Nanobody substitutions against a Geobacteraceae cytochrome c

The surface this nanobody covers on cytochrome c from Geobacteraceae (the sequence may be one domain of the protein) is part helix and part loop. The helices offer valine, isoleucine and cysteine alongside a glutamine and a lysine, while the loops carry a histidine and several aspartates.

Target sequence: MQRSILTLITLFVLTTAAQAADGPTTERGKELFGSASLGTNGRSCAVCHPDGKDLQDVGDNDDKTLAKITNQCIVKALKGKALTDGSPDMSSLIMYMKSVGGNKSK

Starting nanobody: EVQLVESGGGLVQPGRSLTLSCAASGFTFEVMTMGWYRQAPGKQRELVAAIFFDDTKYADSVKGRFTISRDNAKNSIYLQMNSLRPEDTALYYCARKLGLESPRPSVWGQGTQVTVSS

In silico complex, binder last:
């Protein structure tokens, strides 16, 4: 009886350790934007878009279009692998690009 | 400072060819989407062609007649216009775009006039 309760508490603690279910954040997006890890050629998004240069029109696009454009840049410019649409990393990149490109186009 | 400078426009007879050029500066040319737009008198600007790396997009009205290309060493894009028609008469603009699917460019050139007339 007591050992079964401790086992359940231990399993409950193990299930609460699943705190790795992180949502997208602007901070994660900034990290990815500056990282060479999205590609294979040592480049990052920030090399071509330092501090969001040339991203002022981001707000003119819906998230589906932004994800497509972002993946085209990852594949072609960074020689990387496309991110899954709606993934936390894609969403984080979009959040960051909107934060530096501004929401004022609407 | 971003600059786009078009050249190569002129007066040509129907059925002839022209090549437009656009020299770009002030940004990392090789990783940006570029396009050609045109504006006929009394009409709105319309996309003619766009290019991102080796991916291209064309307006239906110019497919098979116009070819967009880029030369990263010269920071330039080109529009080869074959089989020109009077309805191709317009002011042609070089433009920088966020992506092939973006609804409008971020930067415009001044334009170069193409007139197709006998």
């Amino acid at each position: 009886m007591q050992r079964s309760i401790l086992t359940l508490i231990t399993l409950f603690v193990l299930t609460t350790a699943a705190q790795a279910a992180d949502g997208p954040t602007t901070e994660r997006g900034k990290e990815l934007f500056g990282s060479a890890s999205l590609g294979t050629n040592g480049r990052s998004c920030a090399v071509c878009h330092p501090d969001g240069k040339d991203l002022q029109d981001v707000g003119d696009n819906d998230d589906k279009t932004l994800a497509k454009i972002t993946n085209q840049c990852i594949v072609k410019a960074l020689k990387g692998k496309a991110l899954t649409d709606g993934s936390p990393d894609m969403s984080s990149l979009i959040m960051y690009m909107k934060s530096v490109g501004g929401n004022k186009s609407k | 400072e971003v600059q786009l400078v078009e050249s190569g426009g002129g007066l040509v007879q129907p059925g002839r060819s022209l090549t437009l050029s656009c020299a770009a500066s002030g940004f990392t040319f090789e990783v940006m989407t570029m396009g050609w737009y045109r504006q006929a008198p009394g009409k709105q600007r319309e996309l003619v062609a766009a290019i991102f790396f080796d991916d291209t997009k064309y307006a239906d009205s110019v497919k098979g007649r116009f070819t967009i290309s880029r030369d990263n060493a010269k920071n330039s894009i080109y529009l080869q216009m074959n089989s020109l028609r009077p309805e191709d008469t317009a002011l042609y603009y070089c433009a920088r775009k966020l992506g092939l699917e973006s609804p409008r460019p971020s930067v415009w050139g001044q334009g170069t006039q193409v007139t197709v007339s006998s």

Nobody has measured binding here, so every structure and outcome is a computational prediction. Numbering is sequential along each chain and follows no antibody scheme. Each mutant is built on and compared with the reference, the best design so far, which is initially the starting nanobody.

Mutant 1 combines Asp54Glu and Asp55Ser in CDR2 with Ser106Arg in CDR3. Both binder aspartates form salt bridges with target Lys76, and Ser106 grazes target Asp57. The modelled interaction is about unchanged. Glu54 keeps its bridge and Ser55 has none, while Arg106 pairs with target Asp57 and Asp60 as binder Arg104 lets go of Asp60. Gains and losses may cancel.

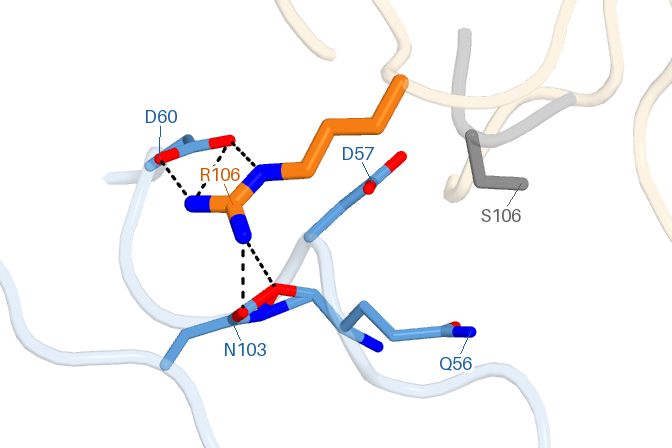
Ser106Arg near target Asp57 and Asp60, with the old side chain gray, the new one orange and target residues blue. These views use one predicted model apiece and draw its polar contacts as dashes; the description keeps to bonds found in a majority of the models.

Mutant 2 carries Phe27Gln in CDR1 and Arg104Lys and Pro105Tyr in CDR3. Phe27 brushes target Lys53 and Asp54, Arg104 pairs with target Asp60, and Pro105 skims target Asp57. Predicted strength stays much the same. Lys104 retains the charge and the bridge, Gln27 remains peripheral and Tyr105 finds no lasting partner, so probably little of importance changes.

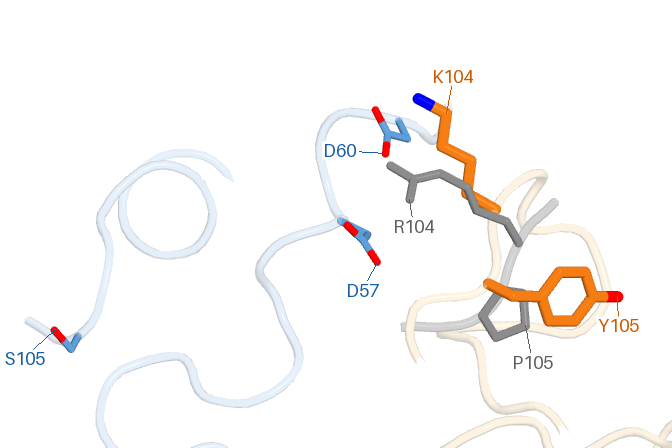
Arg104Lys and Pro105Tyr with target Asp57 and Asp60.

Mutant 3 makes Phe27Asp and Thr28Tyr in CDR1 and Leu98Val in CDR3. Phe27 and Thr28 make only glancing contacts, the latter with target Cys48, whereas Leu98 rests against target Val58 and Ile69. The modelled interaction gets weaker, and the binder cannot be placed reliably. Valine may be too short for that hydrophobic patch, though either CDR1 change could contribute.

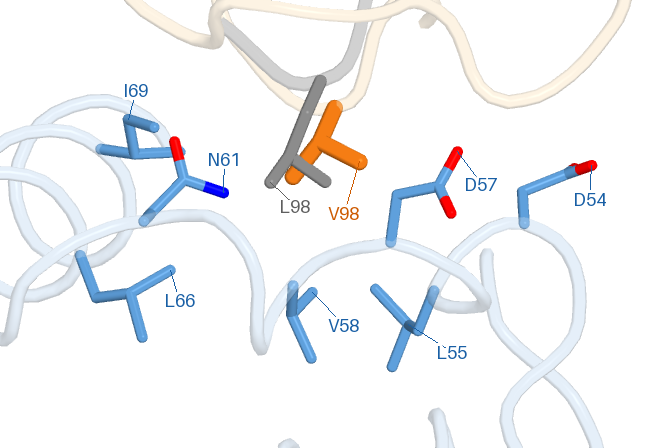
Leu98Val among target residues including Val58 and Ile69.

Mutant 4 is Thr28Ala alone, at the fringe contact with target Cys48. The modelled interaction holds about level. Ala28 has no persistent contact, suggesting that the threonine contributes little in this reference.

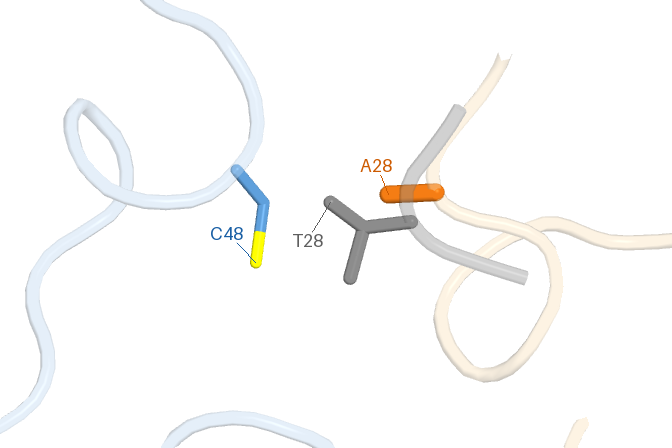
Thr28Ala beside target Cys48.

Mutant 5, Met32Ser, replaces a CDR1 side chain lying against target His49. There is no appreciable change in predicted strength. Ser32 loses that contact, and binder Arg96 no longer packs against target Asp54, so both contacts seem dispensable here.

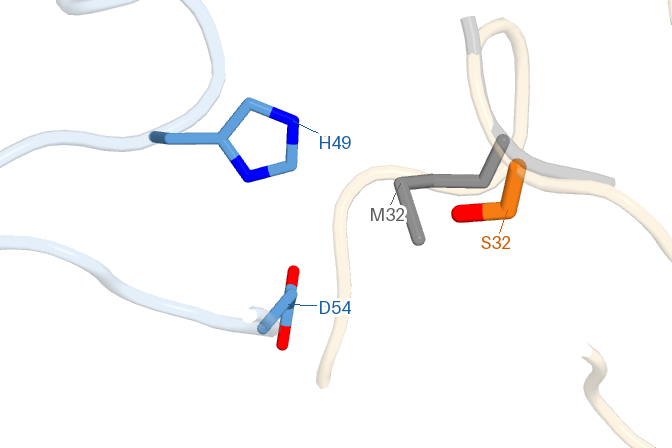
Met32Ser with target His49 and Asp54.

Mutant 6 brings together Gly26Glu in CDR1, Leu98Phe and Pro105Lys. Gly26 and Pro105 lightly touch target Lys53 and Asp57 respectively, and Leu98 covers target Val58 and Ile69. The modelled interaction becomes much weaker, with no trustworthy binding arrangement. A rigid ring may fit poorly where leucine sits, but its effect cannot be separated from the others.

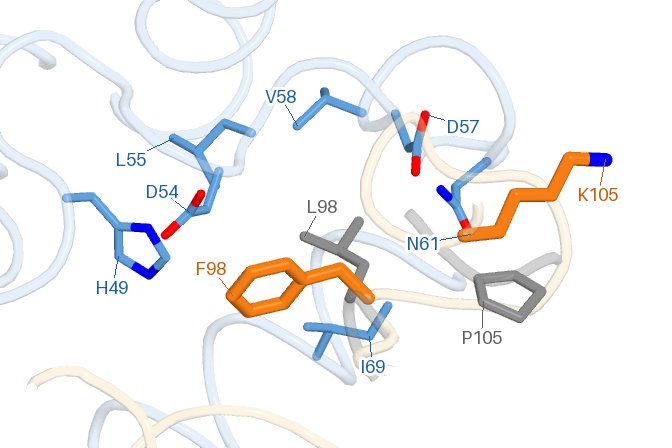
Leu98Phe and Pro105Lys, overlaid on the reference pose, near target Asp57, Val58 and Ile69.

Mutant 7 is Phe53Glu, at a CDR2 ring leaning on target Lys76 and Ala77. The modelled interaction weakens, and the binder's placement is uncertain. Although glutamate could in principle pair with the lysine, nonpolar packing is probably worth more here.

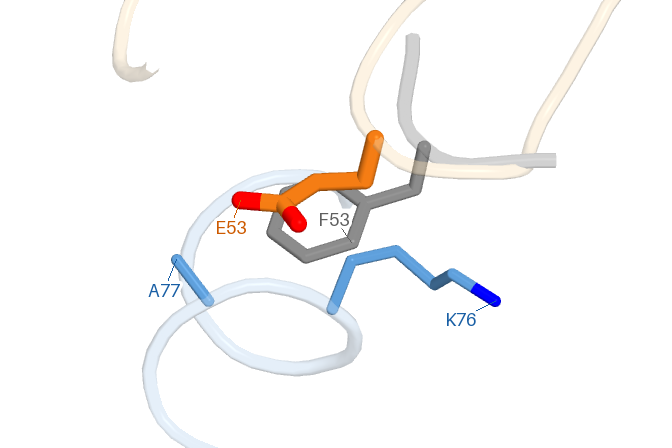
Phe53Glu beside target Lys76 and Ala77.

Mutant 8, Thr33Ala, changes a CDR1 residue with no stable target contact. The modelled interaction gets much stronger, and this becomes the reference. Ala33 makes no stable contact either, but CDR2 rearranges. Binder Phe52 trades target Cys73 and Lys76 for Ile69, Phe53 gains target Gln72 and Cys73, and binder Asp55 loses its bridge to Lys76. The smaller side chain plausibly gives the two rings room to settle against the helix.

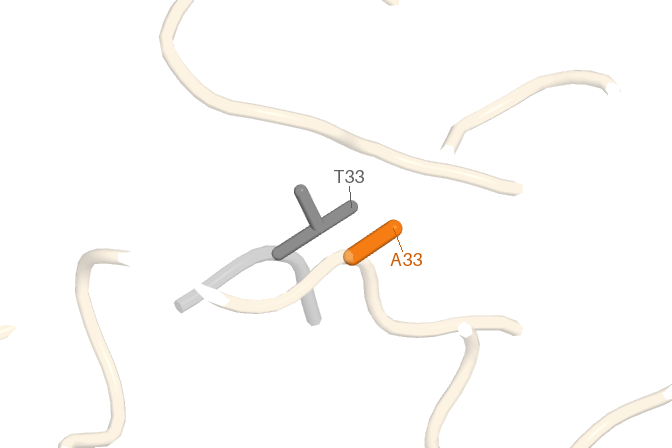
Thr33Ala, with no target residue near enough to draw.

Mutant 9 adds Gly26Trp, Phe27Asn and Phe52Ile to the Ala33 reference. Here Gly26 makes a backbone hydrogen bond to target Lys53, Phe27 remains marginal, and Phe52 lies against target Ile69 and Gln72. Predicted binding is far weaker, with no dependable pose. Losing the ring at 52 or glycine's flexibility at 26 could each be responsible.

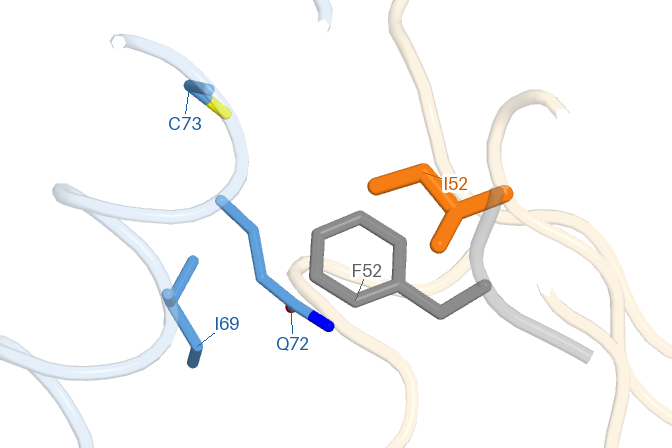
Phe52Ile with target Ile69, Gln72 and Cys73.

Mutant 10 is Arg96Leu in CDR3, where the arginine both lies against target Asp54 and forms a salt bridge with it. The modelled interaction weakens sharply. Leu96 has no steady partner, and a new hydrogen bond from binder Thr28 to the backbone of target Cys48 does not compensate. The position likely needs reach and positive charge.

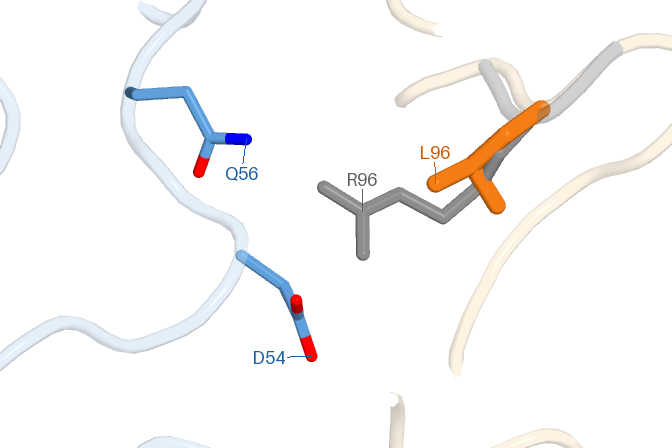
Arg96Leu near target Asp54 and Gln56.

Mutant 11, Ser102Tyr, replaces a CDR3 serine hydrogen-bonded to target Asn61. The result is a much weaker modelled interaction and no reliable placement. Tyrosine also has a hydroxyl, but its bulky ring probably overshoots the partner and crowds the site.

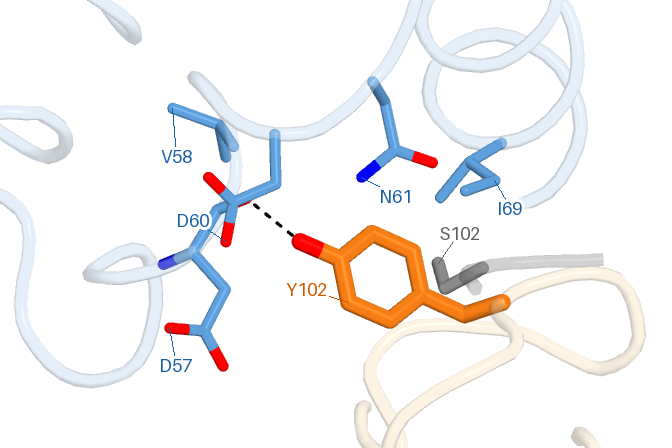
Ser102Tyr among target residues including Asp60 and Asn61.

Mutant 12 is Phe53Tyr, at the ring now contacting target Gln72, Cys73 and Lys76. Predicted strength falls steeply. Tyr53 sits on target Lys76 and Ala77, and binder Phe52 slips from target Ile69 to Cys73, resembling the starting arrangement. The added hydroxyl may be hard to bury where the phenylalanine sits.

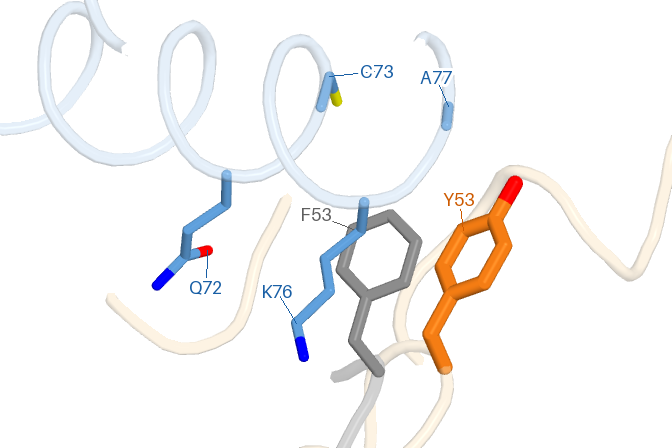
Phe53Tyr with target Gln72, Cys73, Lys76 and Ala77.

Mutant 13 combines Thr28Ala, Met32Phe and Ser106Arg, whose original residues now rest on target Cys48, Asp54 and Asp57 respectively. The modelled interaction gets stronger, and all three join Ala33 in the reference. Ala28 keeps its contact, Phe32 spans target His49 and Asp54, and Arg106 bridges to target Asp57 and Asp60, again at the expense of binder Arg104. Binder Leu98 also gains Asp57. Broader packing and charge pairing may both help, but no single substitution can be credited, and Ala28 and Arg106 each appear in an earlier neutral mutant.

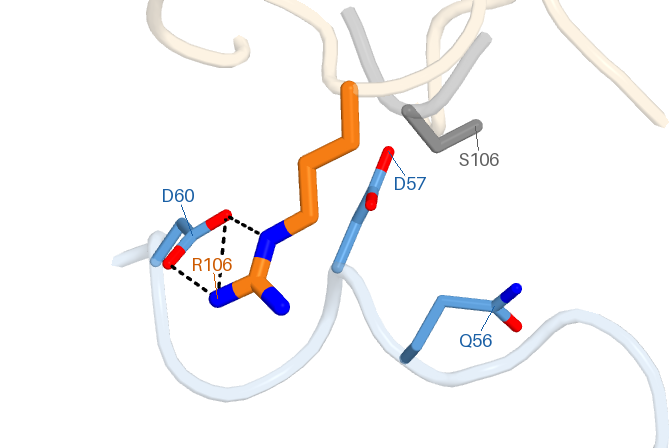
Ser106Arg beside target Gln56, Asp57 and Asp60.

Mutant 14, Gly99Asn, alters a CDR3 glycine that only just reaches target Ile69. The modelled interaction is far weaker. Asn99 presses against Ile69, while binder Phe52 loses that residue and binder Phe53 and Asp55 lose target Gln72. The new side chain appears to push CDR2 aside, so gaining a contact can cost better ones.

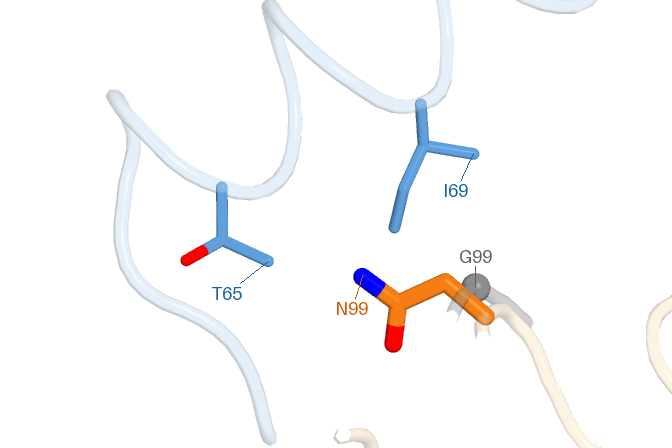
Gly99Asn near target Thr65 and Ile69.

Mutant 15 puts Phe53Tyr into the updated reference, where Phe53 still meets target Gln72, Cys73 and Lys76. Again the modelled interaction gets much weaker. Tyr53 shifts to target Lys76 and Ala77, and binder Phe52 leaves target Ile69. The same rearrangement in two backgrounds supports the idea that the hydroxyl disturbs both rings.

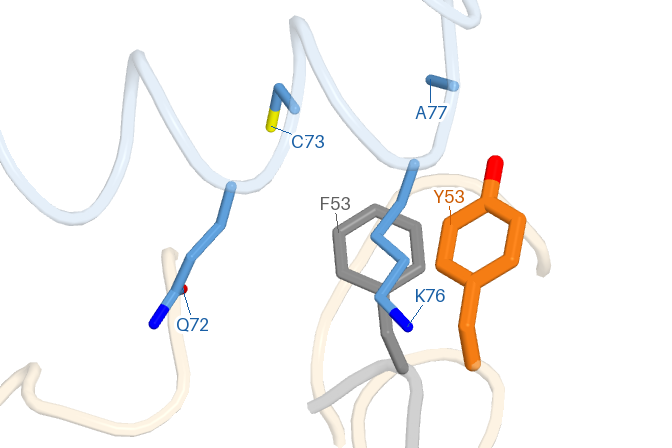
Phe53Tyr alongside target Gln72, Cys73, Lys76 and Ala77.

Mutant 16 carries Phe52Leu, Leu98Lys and Gly99Met. All three original residues meet target Ile69, Gly99 only faintly, with Phe52 also on target Gln72 and Leu98 on target Asp57 and Val58. Predicted binding weakens greatly, leaving no credible pose. A lost ring, a charge on a hydrophobic patch and crowding at 99 are all plausible causes.

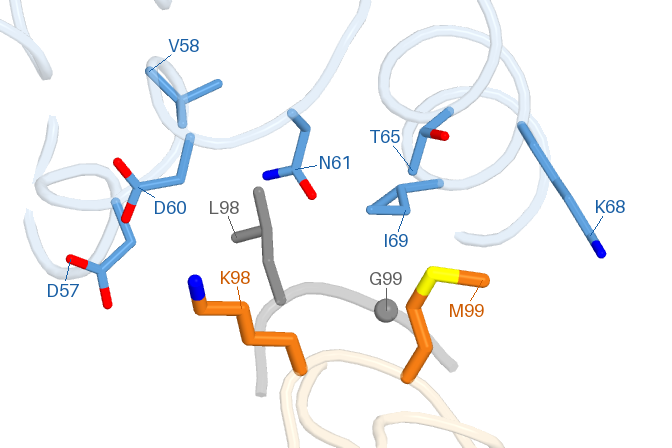
Leu98Lys and Gly99Met among target residues including Asp57, Val58 and Ile69.

The best design overall is mutant 13, carrying Thr28Ala, Met32Phe, Thr33Ala and Ser106Arg. Its modelled interaction is much stronger than the starting nanobody's, and its interface is predicted with moderate confidence.

Final sequence: EVQLVESGGGLVQPGRSLTLSCAASGFAFEVFAMGWYRQAPGKQRELVAAIFFDDTKYADSVKGRFTISRDNAKNSIYLQMNSLRPEDTALYYCARKLGLESPRPRVWGQGTQVTVSS

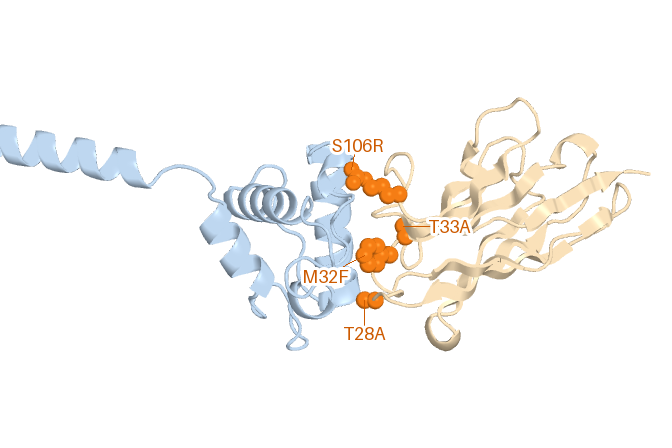
The final complex, with the target pale blue, the binder pale orange and side chains that differ from the start as orange spheres.

For this target, the predictions favor a nonpolar center, with binder Phe52 and Leu98 around target Ile69 and binder Phe53 against target Gln72, Cys73 and Lys76. Small residues, alanine at 33 and glycine at 99, seem to permit that packing. The acidic stretch suits long positive side chains, with binder Arg96 on target Asp54 and, less certainly, Arg106 on target Asp57 and Asp60. A small polar Ser102 serves target Asn61, while binder positions 28 and 32 look more tolerant. The predictions argue against glutamate or tyrosine at 53, leucine at 96, and added bulk at 99 or 102. Replacing Phe52 or Leu98 also looks risky, although that evidence comes only from combined substitutions.